Substitutions in a nanobody against a bacterial thioesterase

The target is a thioesterase from an Acidobacteriota bacterium, or possibly one domain of that protein. Its binding site combines helices, a nearby loop and the edge of a beta sheet, offering aromatic, polar and charged side chains along with exposed backbone. The binder is a nanobody, a single antibody domain whose variable loops are called CDR1, CDR2 and CDR3. Nothing here is measured at the bench: structures and binding outcomes alike are computational predictions.

Target sequence: MGVVYHTNFLVYFEIGRTDYFRQFGWTYRQMESDDVFMPVIECHCHYYVPARYDDELDVVTRLEMTSRLKLKFSYEVFRKGDEKLIAEGYTIHVSINSTGKPCKIPAVYLEALKQGTSE

Starting nanobody: EVQLLESGGGEVQPGGSLRLSCAASGFTFSNSIMSWYRQAPGKQREWVSTILKNGYTNYAESVKGRFTISRDNAKNTLYLQMSSLRAEDTAVYYCAKGGLTPSGVLKAGRDPLYWGQGTLVTVKP

Computed backbone of the complex, before any changes:
Amino acid sequence: MGVVYHTNFLVYFEIGRTDYFRQFGWTYRQMESDDVFMPVIECHCHYYVPARYDDELDVVTRLEMTSRLKLKFSYEVFRKGDEKLIAEGYTIHVSINSTGKPCKIPAVYLEALKQGTSE
Amino acid sequence: EVQLLESGGGEVQPGGSLRLSCAASGFTFSNSIMSWYRQAPGKQREWVSTILKNGYTNYAESVKGRFTISRDNAKNTLYLQMSSLRAEDTAVYYCAKGGLTPSGVLKAGRDPLYWGQGTLVTVKP
């Protein structure tokens, strides 16, 4: 049992983001069939305490920002047993089409995401 | 306490139709993302359809054009109208409530959905 490498938290962020999209019934495969690709263009992770591979972790995911072209997600990673904040961070994504050029997020996705994040 | 109660399942011939209902209580139904899932014997539960609180719908490719999800917010009821049914649609169908908070936060690491008890749909071979 070893200490989790820092890049493993980016995988935990991806899991949280994937689960977030699934709340809307979306998968990456379906979004790609709609010609919507959302690569990460910025990421940040701040590590508070080491975590071990056998730790059970919770990922708390929030959609912080939407625009016509970009999404920002934030993440907090907690250890279940003591609810210790292990790491936090964010990712920023840009919408591109299948040719790799920036394109507007389709209105159906953007409107749904805005309603899911409004009070 | 979130409660979801499915009904409307039964036996049907291939090509037939059924309408499933899910009575919801214990939460503000109109503010919730709602979904249908199904589980065939010996298989994992699979996503069927989702309806957002603004009325937008999405479907699994296997049911597109044959199934219609809808909601009646006045009756706190979710529906699945199934048509052109096939043997592979045989499954227990589950109503599910999404796990996002009103502020748009999702805590993963637990099952993020709330489930009903299911209703059996059998399409005769």

Residues are numbered sequentially along each chain, not by an antibody scheme. Every substitution is in the nanobody, and each mutant is made from and compared with the working design, meaning the best so far.

1. This mutant combines Y to A at position 56 with L to N at position 106. Y56, in CDR2, rests against target V108. L106, in CDR3, lies against target D19, Y20 and Q23, and its backbone hydrogen-bonds to that of target T61. Set against the starting nanobody, the mutant is a weaker predicted binder and is dropped. Its placement on the target is uncertain. Both substitutions remove nonpolar surface, a plausible cost, but their effects cannot be separated.

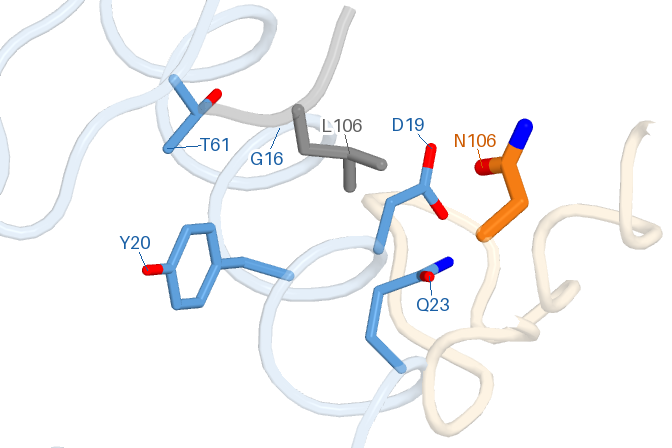
L to N at position 106, overlaid on the earlier design's pose, with the old side chain gray, the new one orange, and target G16, D19, Y20, Q23 and T61 blue. Only one of the repeated predictions is pictured each time, with dashes for its possible hydrogen bonds; a bond that most other predictions lack is treated as absent in the text.

2. The substitution is G to T at position 104, in CDR3, where the glycine backbone hydrogen-bonds to target Y20. The computed call is worse, so glycine stays. No reliable bound structure emerges. Glycine can adopt backbone angles that a branched residue such as threonine resists, and the loop may need that freedom here.

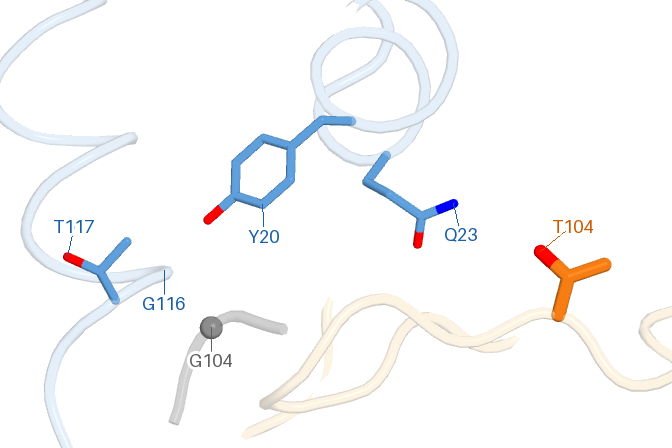
G to T at position 104, overlaid on the earlier pose near target Y20, Q23, G116 and T117.

3. Here the change is G to R at position 98, a CDR3 residue that only grazes target Q23. With this substitution, interaction with the target is predicted to be strongly disfavoured, and it is discarded. The model cannot place the mutant with confidence. So faint an original contact does not explain the loss, though a long side chain might disturb the base of the loop.

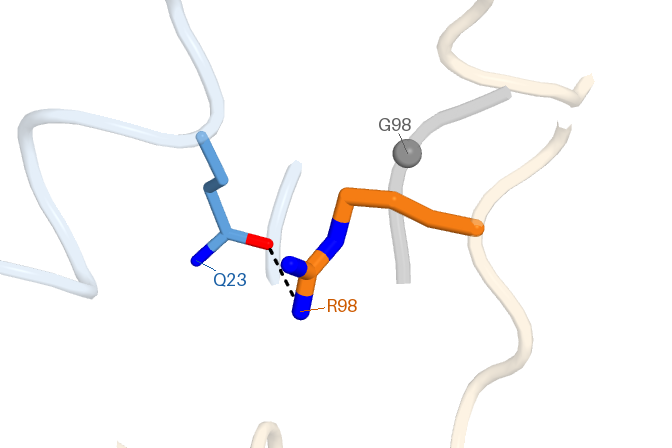
G to R at position 98, with target Q23.

4. This mutant carries L to F at position 113, in CDR3, where leucine makes only marginal contact with target Q23. Introduced into the nanobody, the substitution gives a greatly improved predicted affinity, and the mutant becomes the working design. F113 lies against target R22 and Q23. Nanobody P112 gains contact with target D19 and a hydrogen bond from its backbone to target Q23, while nanobody K53 gains one to the backbone of target S118. The broad ring probably covers the carbon stems of arginine and glutamine better than leucine does, and may help seat the neighbouring loop.

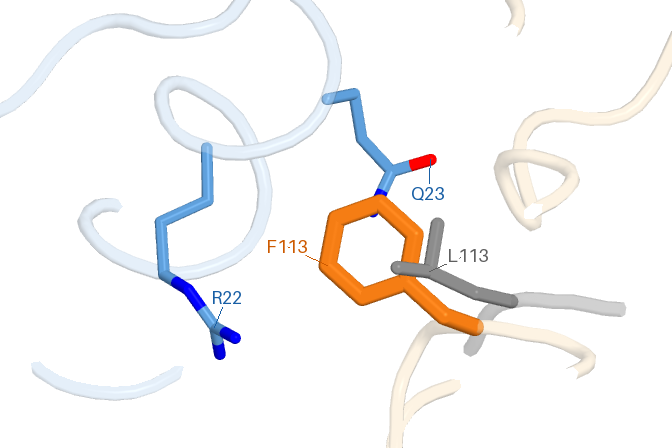
L to F at position 113, with target R22 and Q23.

5. N to D at position 54 comes with G to A at position 98. N54, in CDR2, rests on target Q115, and G98 brushes target Q23. The pair is predicted to make the nanobody bind far worse and is rejected. There is no dependable pose to inspect. Since arginine also fares poorly at position 98, a need for glycine is plausible, but this mutant cannot apportion the blame.

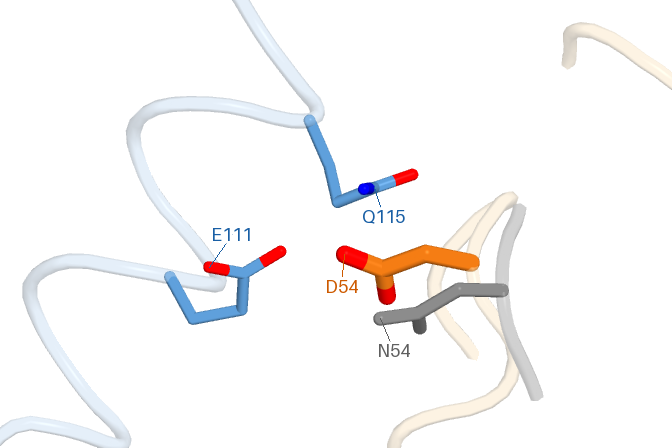
N to D at position 54, overlaid on the earlier pose near target E111 and Q115.

6. The substitutions are L to Y at position 52 and S to H at position 103. L52, in CDR2, sits against target F24 and A112, while S103, in CDR3, skims target G116, T117 and E119. Compared with the working design, this mutant is a much weaker modelled binder and is set aside. Its binding geometry is unresolved. Tyrosine may be too large for the nonpolar spot leucine occupies, although histidine could also contribute.

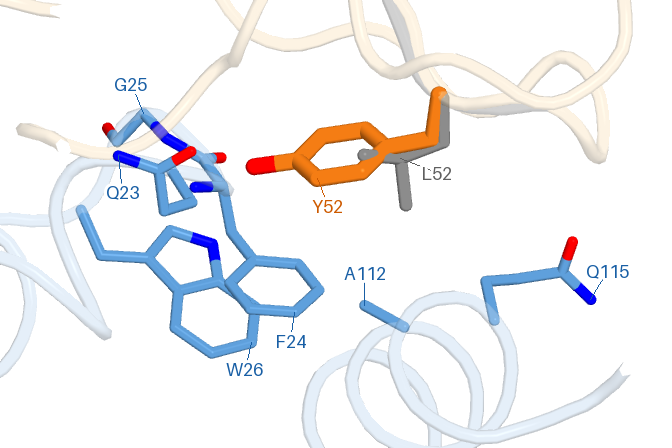
L to Y at position 52, overlaid on the earlier pose near target F24, W26, A112 and Q115.

7. N to D at position 54 is now paired with S to R at position 103. N54 contacts target Q115, and S103 lightly touches target G116, T117 and E119. The predicted verdict is far worse, so the working design stands. No convincing complex is obtained. Arginine near target E119 might look like a good charge match, but proximity does not guarantee a salt bridge, and the loop may not accommodate its bulk. Neither substitution is isolated here.

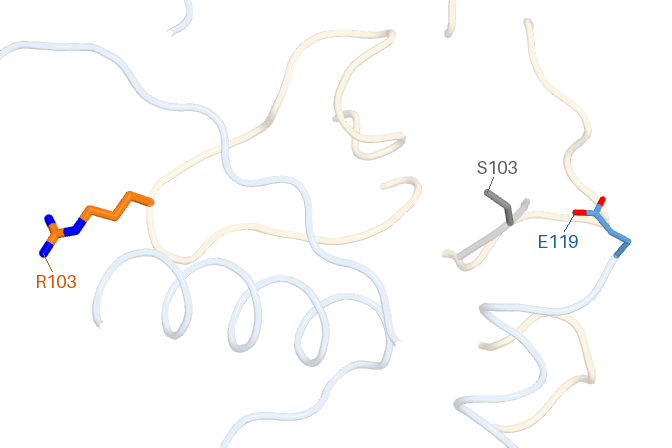
S to R at position 103, overlaid on the earlier pose near target E119.

8. This mutant joins L to K at position 52 with S to T at position 103. L52 leans on target F24 and A112, while S103 has only glancing contact with the target's tail. Interaction is expected to be heavily disfavoured, and both substitutions are dropped. The new contacts cannot be assigned. Lysine would bring a charge into a nonpolar patch, so both mutants at position 52 fit a preference for leucine. Both also replace S103, however, which could equally account for the losses.

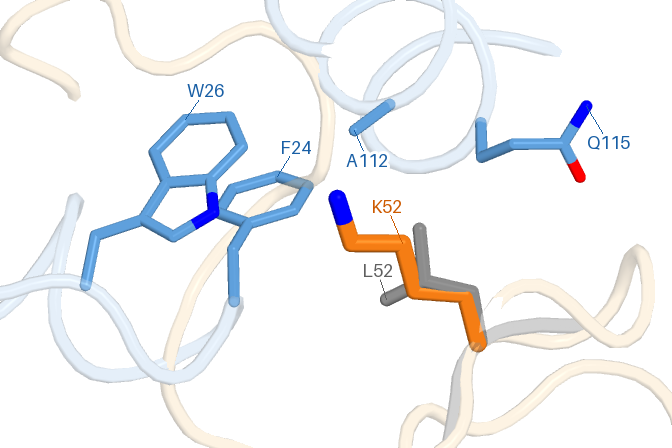
L to K at position 52, overlaid on the earlier pose near target F24, W26, A112 and Q115.

9. The changes are K to Q at position 53 and K to N at position 107. In the working design, K53 of CDR2 hydrogen-bonds to the backbone of target Q115 and S118, and K107 of CDR3 lies along target V60. Together they give a severely compromised computed affinity, so both lysines remain. The model settles on no clear arrangement. Losing positive charge near acidic target residues such as D58 may matter, though either substitution could dominate.

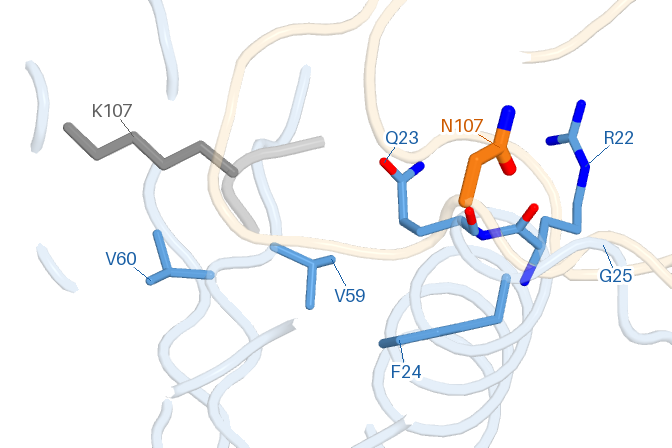
K to N at position 107, overlaid on the earlier pose with target R22 to G25, V59 and V60.

10. The substitution is A to T at position 108, in CDR3. The alanine touches target D19 and pairs backbone to backbone with target V59. Threonine is predicted to make the nanobody bind about as well as before, and it is not carried forward. T108 keeps those contacts and adds a hydrogen bond to target D19, while nanobody K53 loses its bond to target S118. Gain and loss may cancel, and a new hydrogen bond often earns little because its partners must give up bonds to water.

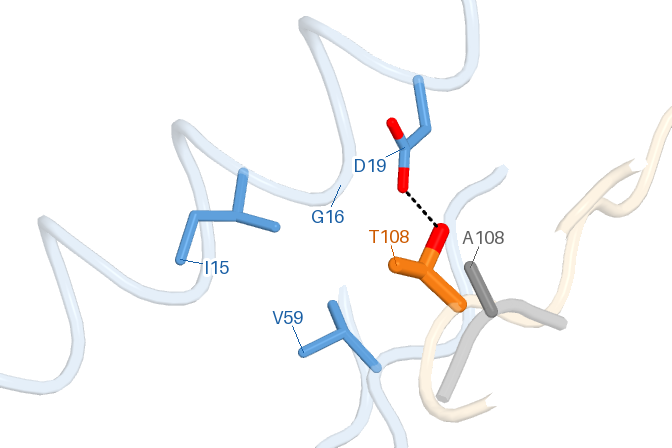
A to T at position 108, with target I15, G16, D19 and V59.

11. K to Q at position 53 is combined with P to H at position 102. K53 bonds to the target backbone at Q115 and S118, while P102, in CDR3, just reaches target G116 to E119. Beside the working design, the mutant is a far weaker predicted binder and is discarded. It yields no trustworthy pose. Both mutants lacking K53 do poorly, which hints that the lysine is useful, but removing a proline could also loosen CDR3.

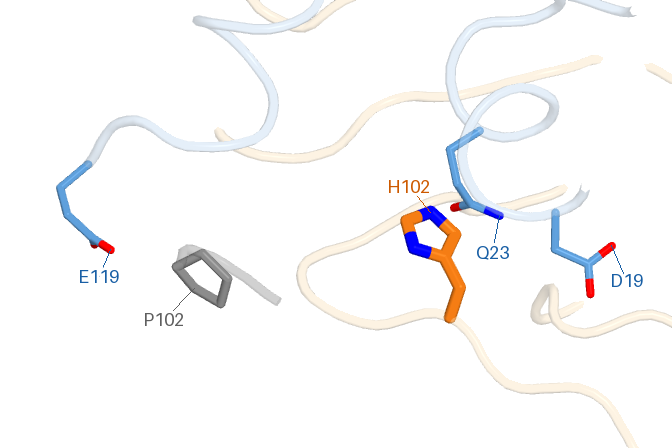
P to H at position 102, overlaid on the earlier pose with target D19, Q23 and E119.

12. This mutant has L to I at position 100 and L to F at position 106, both in CDR3. L100 nestles against target Y20, Q23 and F24. L106 contacts target D19, Y20 and Q23 and pairs with the backbone of target T61. The computed call is much worse, and the leucines stay. How the mutant would sit is unclear. Both replacements are hydrophobic, so shape probably matters at one or both positions: isoleucine branches closer to the backbone, and phenylalanine is larger and flatter.

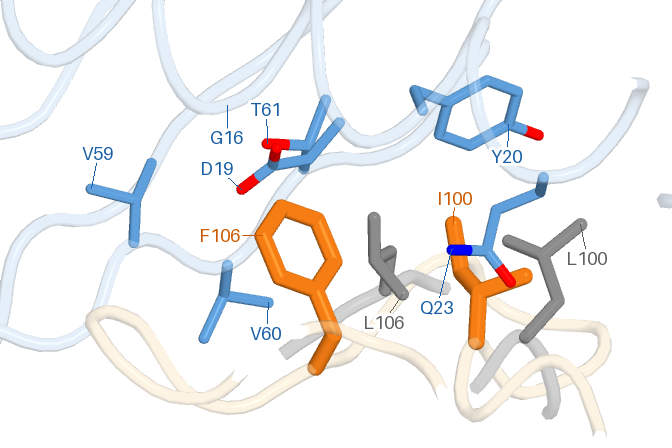
L to F at position 106 and L to I at position 100, overlaid on the earlier pose near target D19, Y20, Q23 and V59 to T61.

13. N to D at position 54 accompanies K to R at position 107. N54 rests on target Q115, and K107 on target V60. In this mutant, interaction is predicted to be favoured, and both substitutions enter the working design. D54 keeps its contact with target Q115 and adds a hydrogen bond to it. R107 lies against target D58 and V60 and forms salt bridges with target D58 and E83. Arginine's wide, charged head plausibly spans these acids better than lysine's, although the credit cannot be divided. The result also suggests that the partner substitutions drive the losses in mutants 5 and 7.

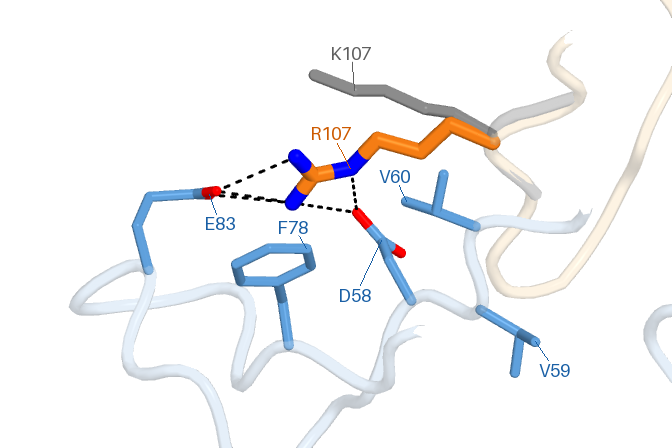
K to R at position 107, with target D58, V59, V60, F78 and E83.

14. The change is S to Y at position 32, in CDR1, where serine has no consistent contact with the target. The substitution gives an improved modelled affinity and joins the working design. Y32 has no lasting target contact either, but nanobody I33 now touches target Q23, and the backbone of nanobody L100 hydrogen-bonds to that same glutamine. The benefit appears indirect, perhaps through the ring bracing the nearby loops.

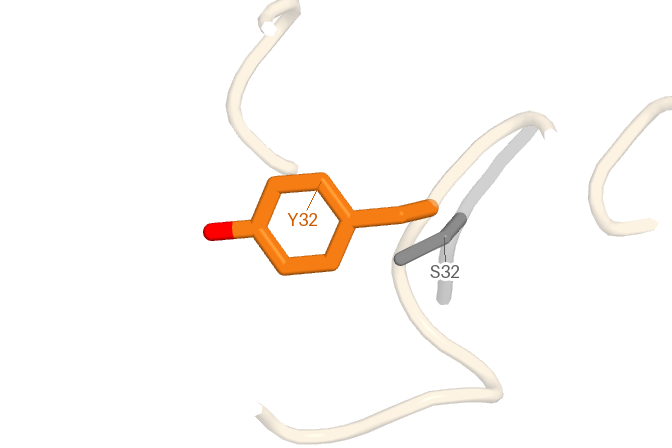
S to Y at position 32, with no target residue near enough to be drawn.

15. This mutant carries P to F at position 112, in CDR3. The proline sits against target D19, and its backbone hydrogen-bonds to target Q23. Phenylalanine is expected to make the nanobody bind far worse, so proline is retained. F112 touches target D19 and Q23, and nanobody A108 regains contact with target D19, but the hydrogen bond from position 112 disappears. Also lost are the backbone bond from nanobody G109 to target D58 and the contact of nanobody F113 with target R22. Proline's rigidity probably holds this whole stretch in register.

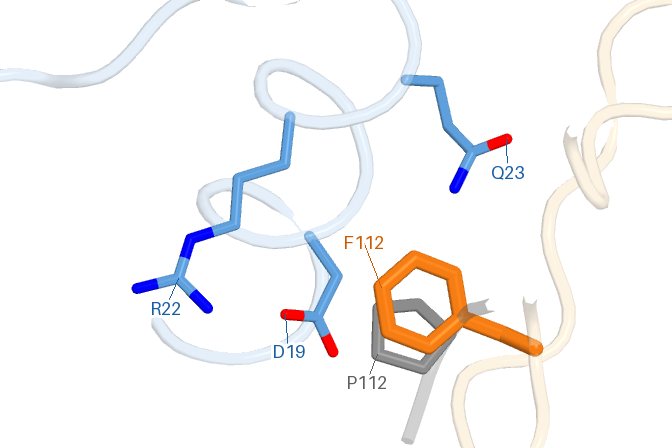
P to F at position 112, with target D19, R22 and Q23.

16. G to L at position 99 comes with R to N at position 107, both in CDR3. The G99 backbone hydrogen-bonds to target Q23, while R107 lies over target V60 and bridges target D58 and E83. Against the working design, the mutant is a much weaker computed binder and is rejected. Its bound position remains undetermined. Asparagine cannot form salt bridges, and leucine may crowd a close backbone approach, so either could be responsible.

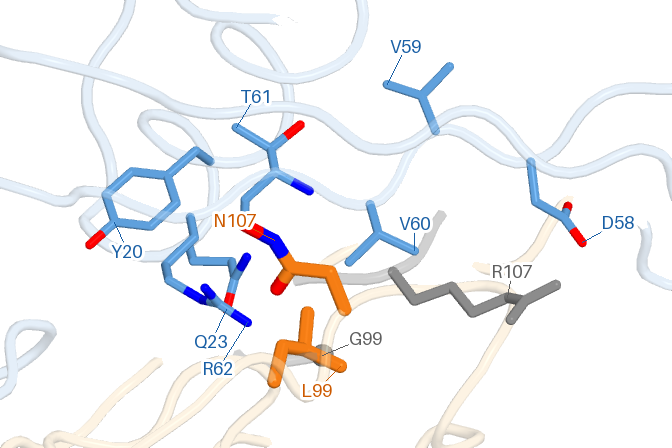
R to N at position 107 and G to L at position 99, with target Y20, Q23 and D58 to R62.

The best design overall is mutant 14, which carries S to Y at position 32, N to D at position 54, K to R at position 107 and L to F at position 113. It is predicted to bind far better than the starting nanobody, and its interface is modelled with confidence.

Final nanobody: EVQLLESGGGEVQPGGSLRLSCAASGFTFSNYIMSWYRQAPGKQREWVSTILKDGYTNYAESVKGRFTISRDNAKNTLYLQMSSLRAEDTAVYYCAKGGLTPSGVLRAGRDPFYWGQGTLVTVKP

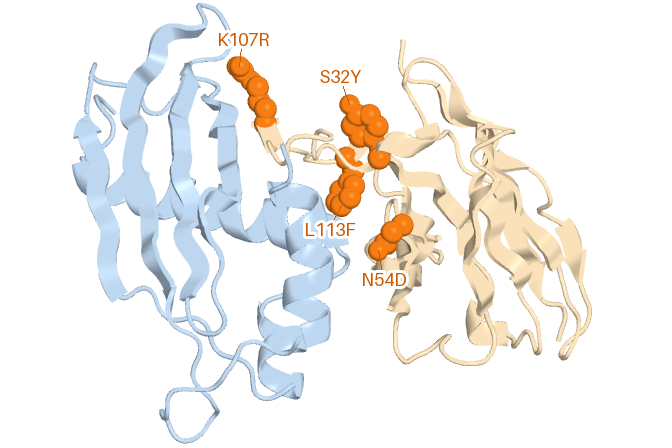
The whole final complex, with the target pale blue, the nanobody pale orange and the side chains that differ from the start as orange spheres.

The predictions favour a binder that closely covers the target helix from D19 to F24, especially Q23. Nanobody leucines at positions 52, 100 and 106 supply nonpolar packing there, and an aromatic ring at 113 gives the clearest gain. Along the target's strand, the favoured design pairs backbones through its residues 106 and 108 and directs an arginine at 107 toward target D58 and E83. Nanobody K53 and D54 provide hydrogen bonds to target Q115, and tyrosine at 32 seems to help from outside the interface.

The predictions argue against replacing nanobody G98, G104 or P112, which probably shape CDR3. With less certainty, because the evidence comes from paired substitutions, they also discourage changing the interface leucines, enlarging G99 or S103, and removing positive charge at positions 53 and 107.